# Design review: a minibinder against a bacteriophage protein

Target, a bacteriophage protein or one domain of it: MTALINDRNTRTRNGDQKEPPVAANARIFGGSLVAINAAGFAVPGSTAVGIAGCGCAEAHADNTGGAAGAIRVRVSVRPSQFTNSGATDAITLADIGKDCFIVDDQTVAKTDGAGTRSRAGRVFDVDADGVWVDFR

Starting minibinder, 91 residues: GNFSNYKIDVDKAFDVIKDLLKEKPEYVLIIPKELDDGKVRELFFEAKPDETATVYTYTVESPDYYPNEDEPPESKEDVTFEEAKEILRNL

Predicted structure:
């Protein structure tokens, strides 16, 4: 197969949401920061190595006692507001456009915690109420 | 396990954890390790302000399983931070 010699009808979709399968036995609360684990399954955000920020859960998804992928969770990848960390890990206006890191399923931090945290997304904005995280 | 992919600066990580414990009653760090047979061993380091941790160990068939409170793992209580660092260095 070689390069195109004519126009291609490339499929395009709305890029604001995705619906990953939920890990076995995971419980995801609506409004929470959702991560994807190494197997490609949605899990709650946590201070964990080897996960990646996915989005903000649009509804409760409880796979307790269920097999991996028995249910899916719809997440928004657009900027969603989570709790800031304090002290040296506090995200500030100077951090807009930079990566931020998962602390738990509602909290983000400025640094990777000396390698203990996984990336949440990009800092879109910061205000007194928290941090707007962009998962796109 | 001992792959540099997990670029953890163990000494600095526990300094970060100590600082967080000034504001929090505990702090949990989760480290997965893929075993030779495709299973995953997940270590949960539940650190406390007295500079000890409870270490929980889960072995799951694959990383598609998420452990929860209803399935108590094997645990070791009162692990000092120096012992916890050594556990991390030997993963």

The site consists mostly of target loops. The binder's first strand pairs with the backbone of target T47 and V49, while its N-terminal loop and first helix meet target G113 to R117. The binder loop spanning positions 63 to 68 covers a patch around target A24, F41 and V43.

All structures and changes in binding described here are computed, and none is measured. Each round is compared with the parent sequence, the best design so far. Target residues are labelled as such, and all others are the binder's.

## Round 1: I8S/D64Y

I8S/D64Y is predicted to impair binding severely and is discarded. In the parent sequence, I8 grazes target V49 and A114 to T116, while D64 rests on target F41 and A68 and shares a backbone hydrogen bond with target A24. The variant cannot be placed reliably, so either lost hydrophobicity at 8 or added bulk at 64 could be responsible.

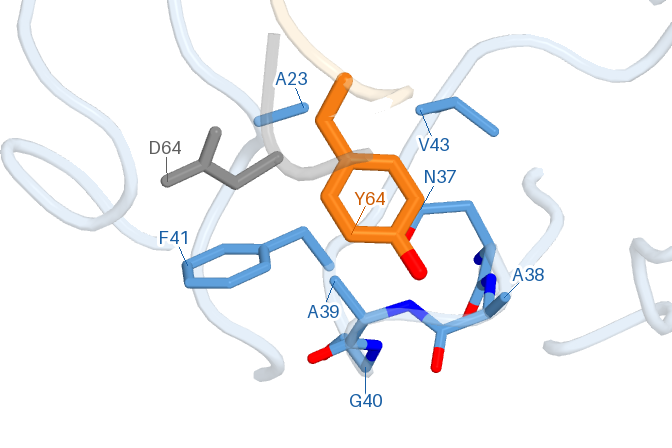
D64Y laid onto the earlier pose near target N37, F41 and V43, with the old side chain gray, the new one orange and target residues blue. Here and below, any dashes link polar atoms that lie close in one sampled model; the discussion ignores those that don't recur across predictions.

## Round 2: A13G/I30L/Y65F

Predicted affinity decreases with A13G/I30L/Y65F, and the parent sequence stays. Originally A13 lies at the edge of the target A114 loop, I30 pairs with target T47 and V49, and Y65 hydrogen-bonds to target N25. Glycine may loosen the helix and phenylalanine lacks tyrosine's hydroxyl, but no dependable pose emerges to show what matters.

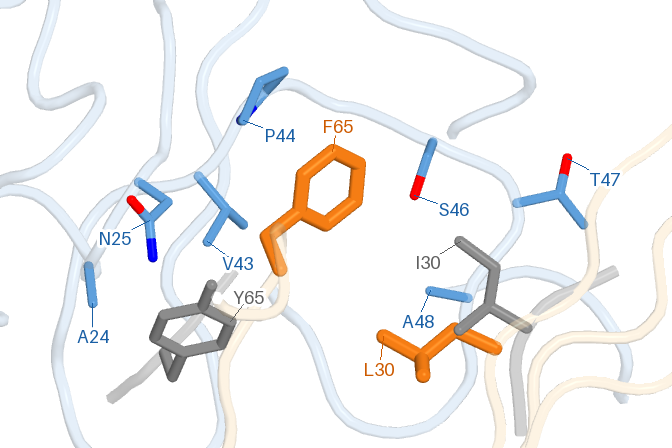
I30L and Y65F with target A24, N25, T47 and A48.

## Round 3: I8T

I8T scores far below the parent sequence and is dropped. Although I8 only brushes target V49 and the target A114 loop, this substitution alone leaves the binder's placement uncertain. A smaller, more polar side chain appears unsuitable here, which could also account for round 1.

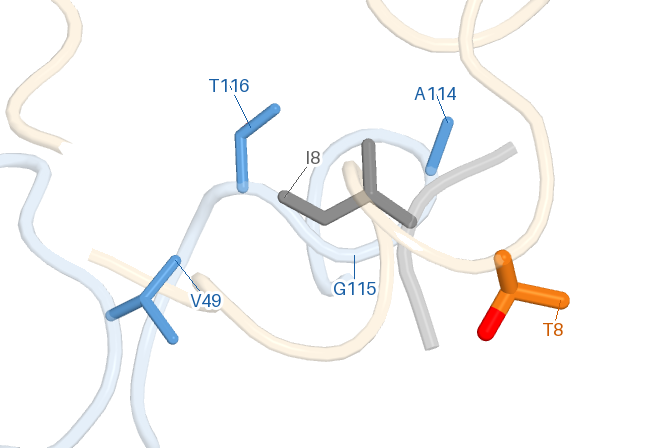
I8T laid onto the earlier pose beside target V49, A114, G115 and T116.

## Round 4: D9E/P32T/D64K

D9E/P32T/D64K is predicted to be very harmful and is not kept. It alters three parts of the interface: D9 bonds through its backbone to target A114, P32 sits against target V49, and D64 lies on target F41 and A68. Without a trustworthy pose, the loss cannot be traced to any one of them.

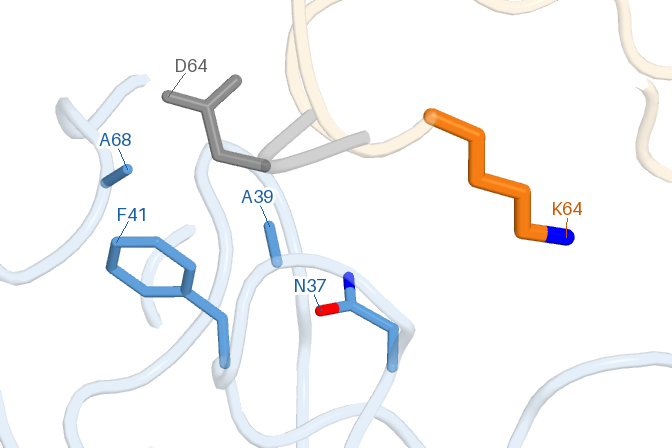
D64K laid onto the earlier pose near target N37, A39, F41 and A68.

## Round 5: L20E/D64A

L20E/D64A is predicted to improve binding greatly and becomes the parent sequence. L20, in the first helix, hardly reaches target R117, whereas E20 forms a salt bridge with it, despite the like charge of nearby target D89. A64 gives up target A68 but retains the backbone bond to target A24 and the contact with target F41. Both the new charge pair and the removal of a carboxylate from a nonpolar patch may contribute.

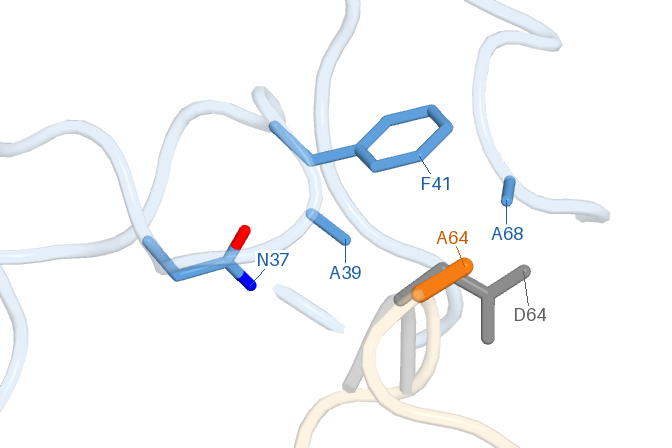
D64A with target N37, A39, F41 and A68.

## Round 6: E42M

Predicted affinity increases with E42M, which is carried forward. Neither glutamate nor methionine at this second-strand position touches the target consistently, so the contacts do not explain the gain.

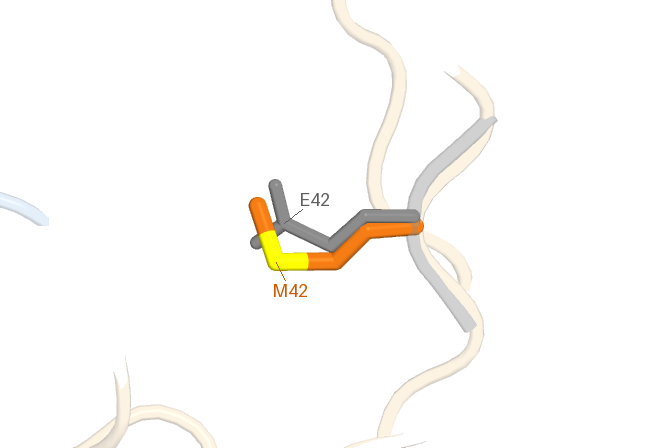
E42M, with no target residue close enough to draw.

## Round 7: V28G

V28G is predicted to be harmless but brings no gain, so V28 stays. Both residues only skim target T47, suggesting that this first-strand side chain adds little to the interface.

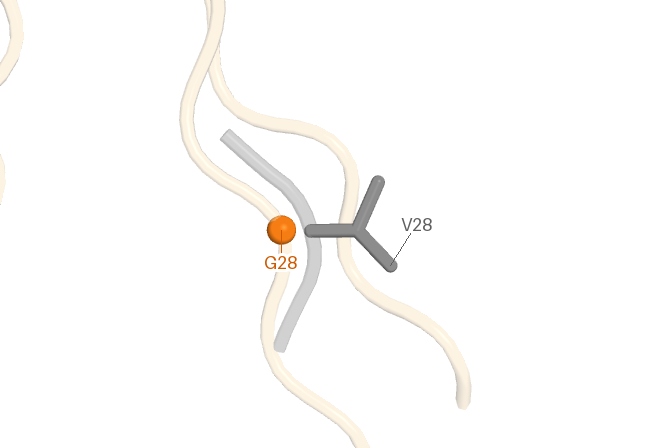
V28G, with no target residue near enough to show.

## Round 8: P63E

P63E scores above the parent sequence and is adopted. P63 hydrogen-bonds through its backbone to target N37, while E63 instead lies against target F41 and A68. Contact with target V43 also passes from Y66 to Y65. No salt bridge appears, so the benefit may come from letting the loop resettle without proline's rigid ring.

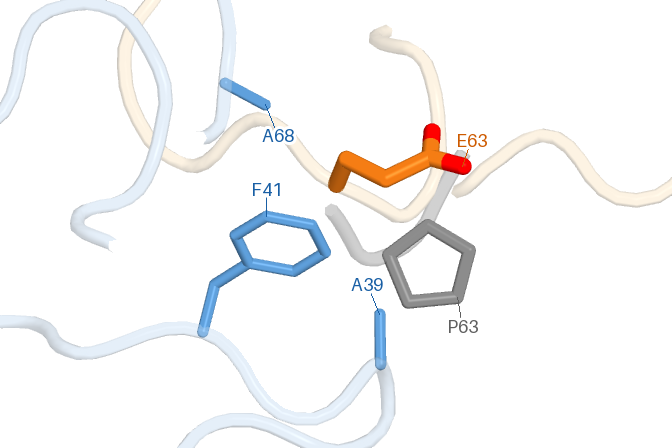
P63E, with the old binder laid onto the new pose, near target A39, F41 and A68.

## Round 9: Y27F/V28G/E34K

Y27F/V28G/E34K leaves predicted affinity about the same and is not retained. F27 still rests on target T47 but loses tyrosine's hydrogen bonds to target T47 and R117 and its contact with target V103. G28 remains marginal, and position 34 makes no lasting contact.

Elsewhere, E63 and A64 gain backbone bonds to target N37 and A24, respectively, and A64 replaces E63 on target F41. Y65 leaves target V43, and Y66 leaves target N25. Either the Y27 hydroxyl is dispensable or other changes offset its loss.

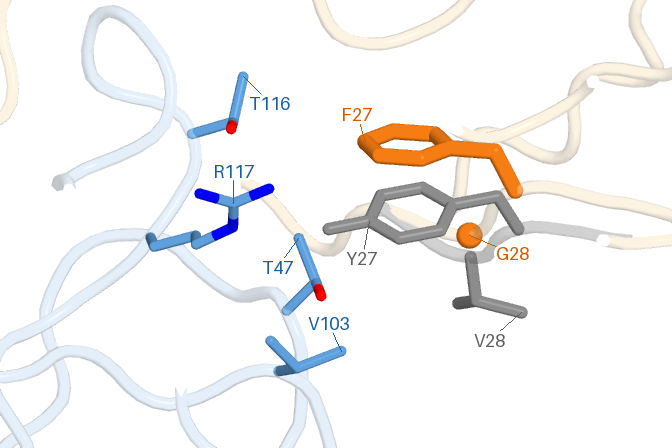
Y27F and V28G with target T47, V103, T116 and R117.

## Round 10: I8F/I30A

Predicted affinity decreases sharply with I8F/I30A, and the parent sequence stands. A30 preserves the strand pairing and the contact with target A48, but F8 lies on target G115 where I8 lay on target V49. The backbone bond from D9 to target A114 disappears, as do the Y27 bonds to target T47 and R117. The ring may displace its neighbours, although the smaller side chain at 30 could also contribute.

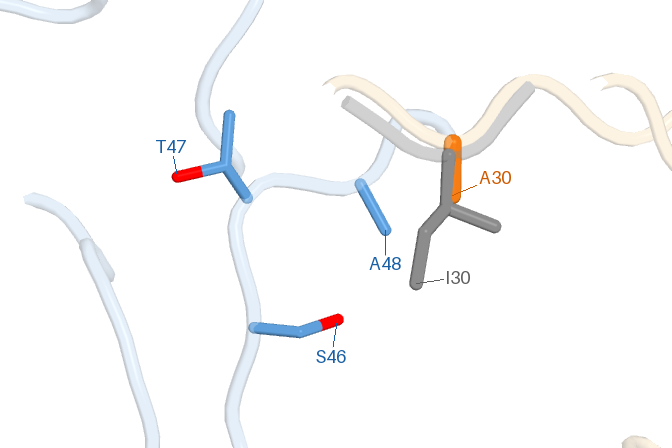
I30A with target S46, T47 and A48.

## Round 11: D9F

D9F is predicted to impair binding greatly and is discarded. F9 settles against target G115 and T116, but the backbone hydrogen bond to target A114 is lost. Aspartate probably supports a loop shape that permits this bond, and the added nonpolar contact does not appear to compensate.

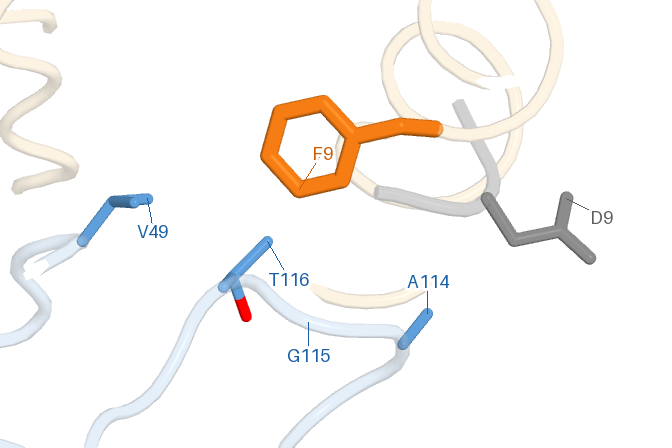
D9F with target V49, A114, G115 and T116.

## Round 12: V16I/Y27F/K76E

V16I/Y27F/K76E is predicted to be helpful, and all three substitutions are kept. In the helix, I16 contacts target G113 as valine did. F27 again retains only its packing against target T47, and position 76, in the fourth strand, has no steady contact. I8 gains target G115, and residues 63 to 66 shift much as in round 9.

Since Y27F came with no gain in that round, the larger I16 or the charge reversal at 76 may matter more, but neither is tested alone.

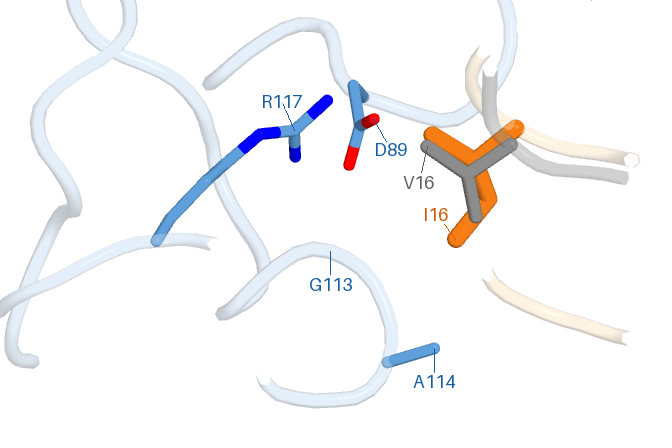
V16I with target D89, G113, A114 and R117.

## Round 13: I30L

I30L scores about level with the parent sequence, so I30 remains. Leucine keeps the backbone bonds to target T47 and V49 and still covers target A48, suggesting that branching matters little here. This points to A13G or Y65F as the problem in round 2, though the background has since changed.

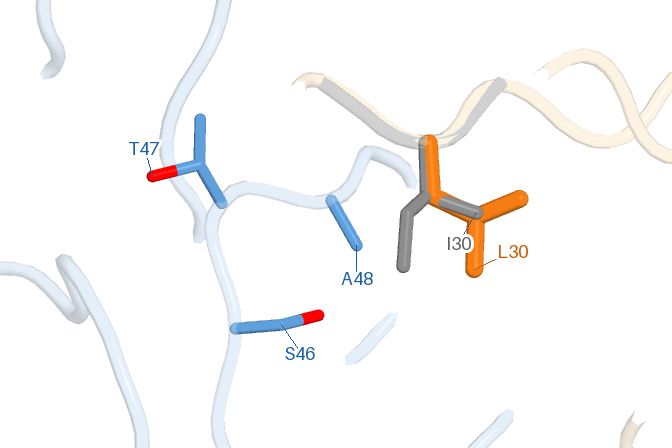
I30L with target S46, T47 and A48.

## Round 14: F27L

F27L is predicted to be harmless, without enough benefit to be adopted. Leucine lies on target T47 just as phenylalanine does, so an aromatic ring seems unnecessary. I8 gains target T116, D19 hydrogen-bonds to target T88, and E20 bonds to target S85 while moving clear of target D89. These additions bring no net predicted gain.

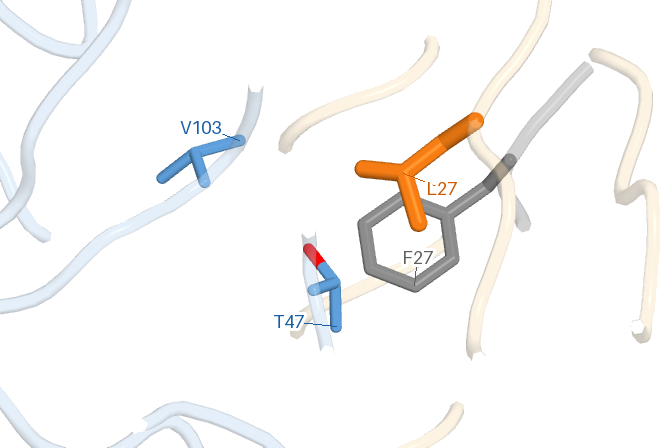
F27L with target T47 and V103.

## Round 15: P32Y/E63W/Y66M

P32Y/E63W/Y66M is predicted to impair binding and is dropped. Y32 loses proline's close fit against target V49, while I30 shifts from target A48 to target S46 and loses its backbone bond to target V49. M66 keeps target A26 and V43 but misses target P44. W63 adds contact with target A38 and A39, and N68 reaches target N25 and R27. The disturbed strand pairing and lost ring contact plausibly outweigh these additions.

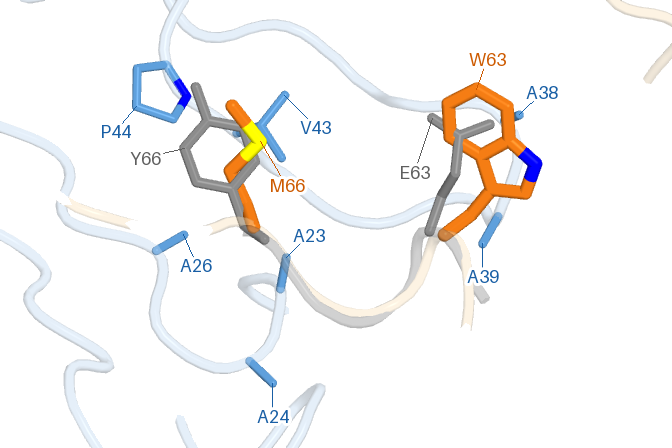
Y66M and E63W with target A26, A38, A39, V43 and P44.

## Round 16: K24I/A64I

K24I/A64I scores below the parent sequence and is not kept. The loop residue K24 lies just within reach of target V103 and D104, whereas I24 makes no steady contact. I64 keeps alanine's contacts and adds target A68. The cost could be lost attraction to acidic target D104 or crowding at 64.

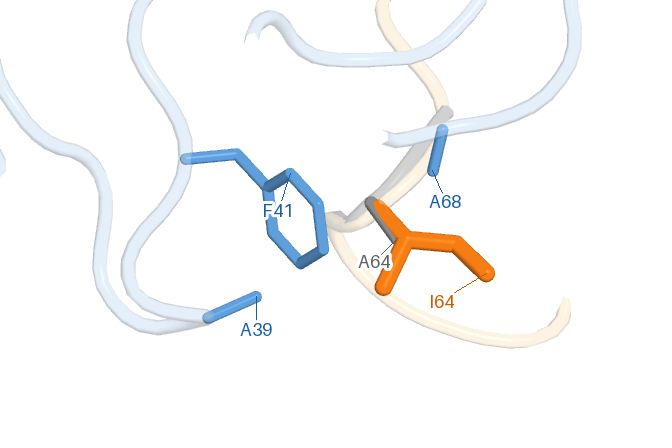
A64I with target A39, F41 and A68.

## Round 17: A64S

Predicted affinity is essentially unchanged by A64S, so A64 stays. Serine maintains the backbone bond to target A24 and the contact with target F41. Small size may matter more here than strict hydrophobicity.

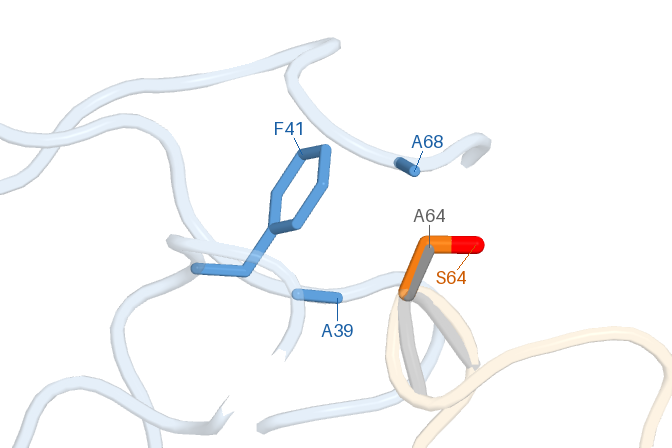
A64S with target A39, F41 and A68.

## The final design

The best design, from round 12, carries V16I/L20E/Y27F/E42M/P63E/D64A/K76E. It scores far above the start, and its interface is predicted with confidence.

Final sequence: GNFSNYKIDVDKAFDIIKDELKEKPEFVLIIPKELDDGKVRMLFFEAKPDETATVYTYTVESEAYYPNEDEPPESEEDVTFEEAKEILRNL

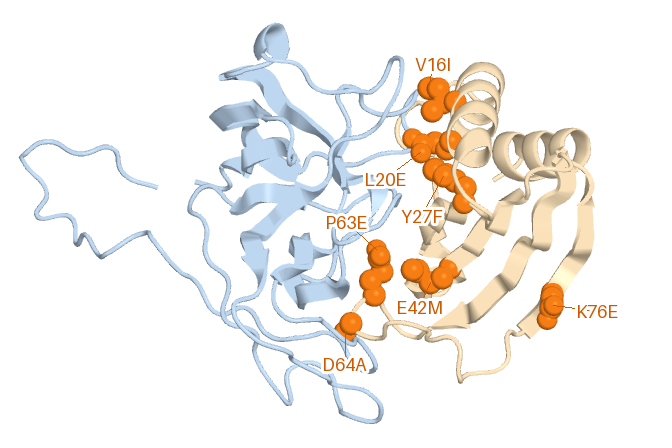
The final complex, with the target pale blue, the binder pale orange and side chains that differ from the start as orange spheres.

## What this target wants from a binder

The predictions favor backbone hydrogen bonds in three regions: D9 to target A114, I30 to target T47 and V49, and A64 and Y66 to target A24.

Near target A114, they favor I8 and D9, since threonine at 8 and phenylalanine at 9 each cause a large predicted loss alone. An aliphatic residue at 16 against target G113 and glutamate at 20 opposite target R117 also appear suitable, although neither is tested in isolation.

Along the strand, isoleucine or leucine serves at 30 and phenylalanine or leucine at 27, with P32 best left against target V49. Around target F41, the predictions favor glutamate over proline at 63, a small residue such as alanine or serine at 64, and retaining Y66 across target A26, V43 and P44.

Bulky residues at 8, 32 or 64 deserve caution, though that evidence comes only from combined substitutions. Above all, the predictions argue against adding side-chain contact at the expense of the backbone bonds to target A114 and V49.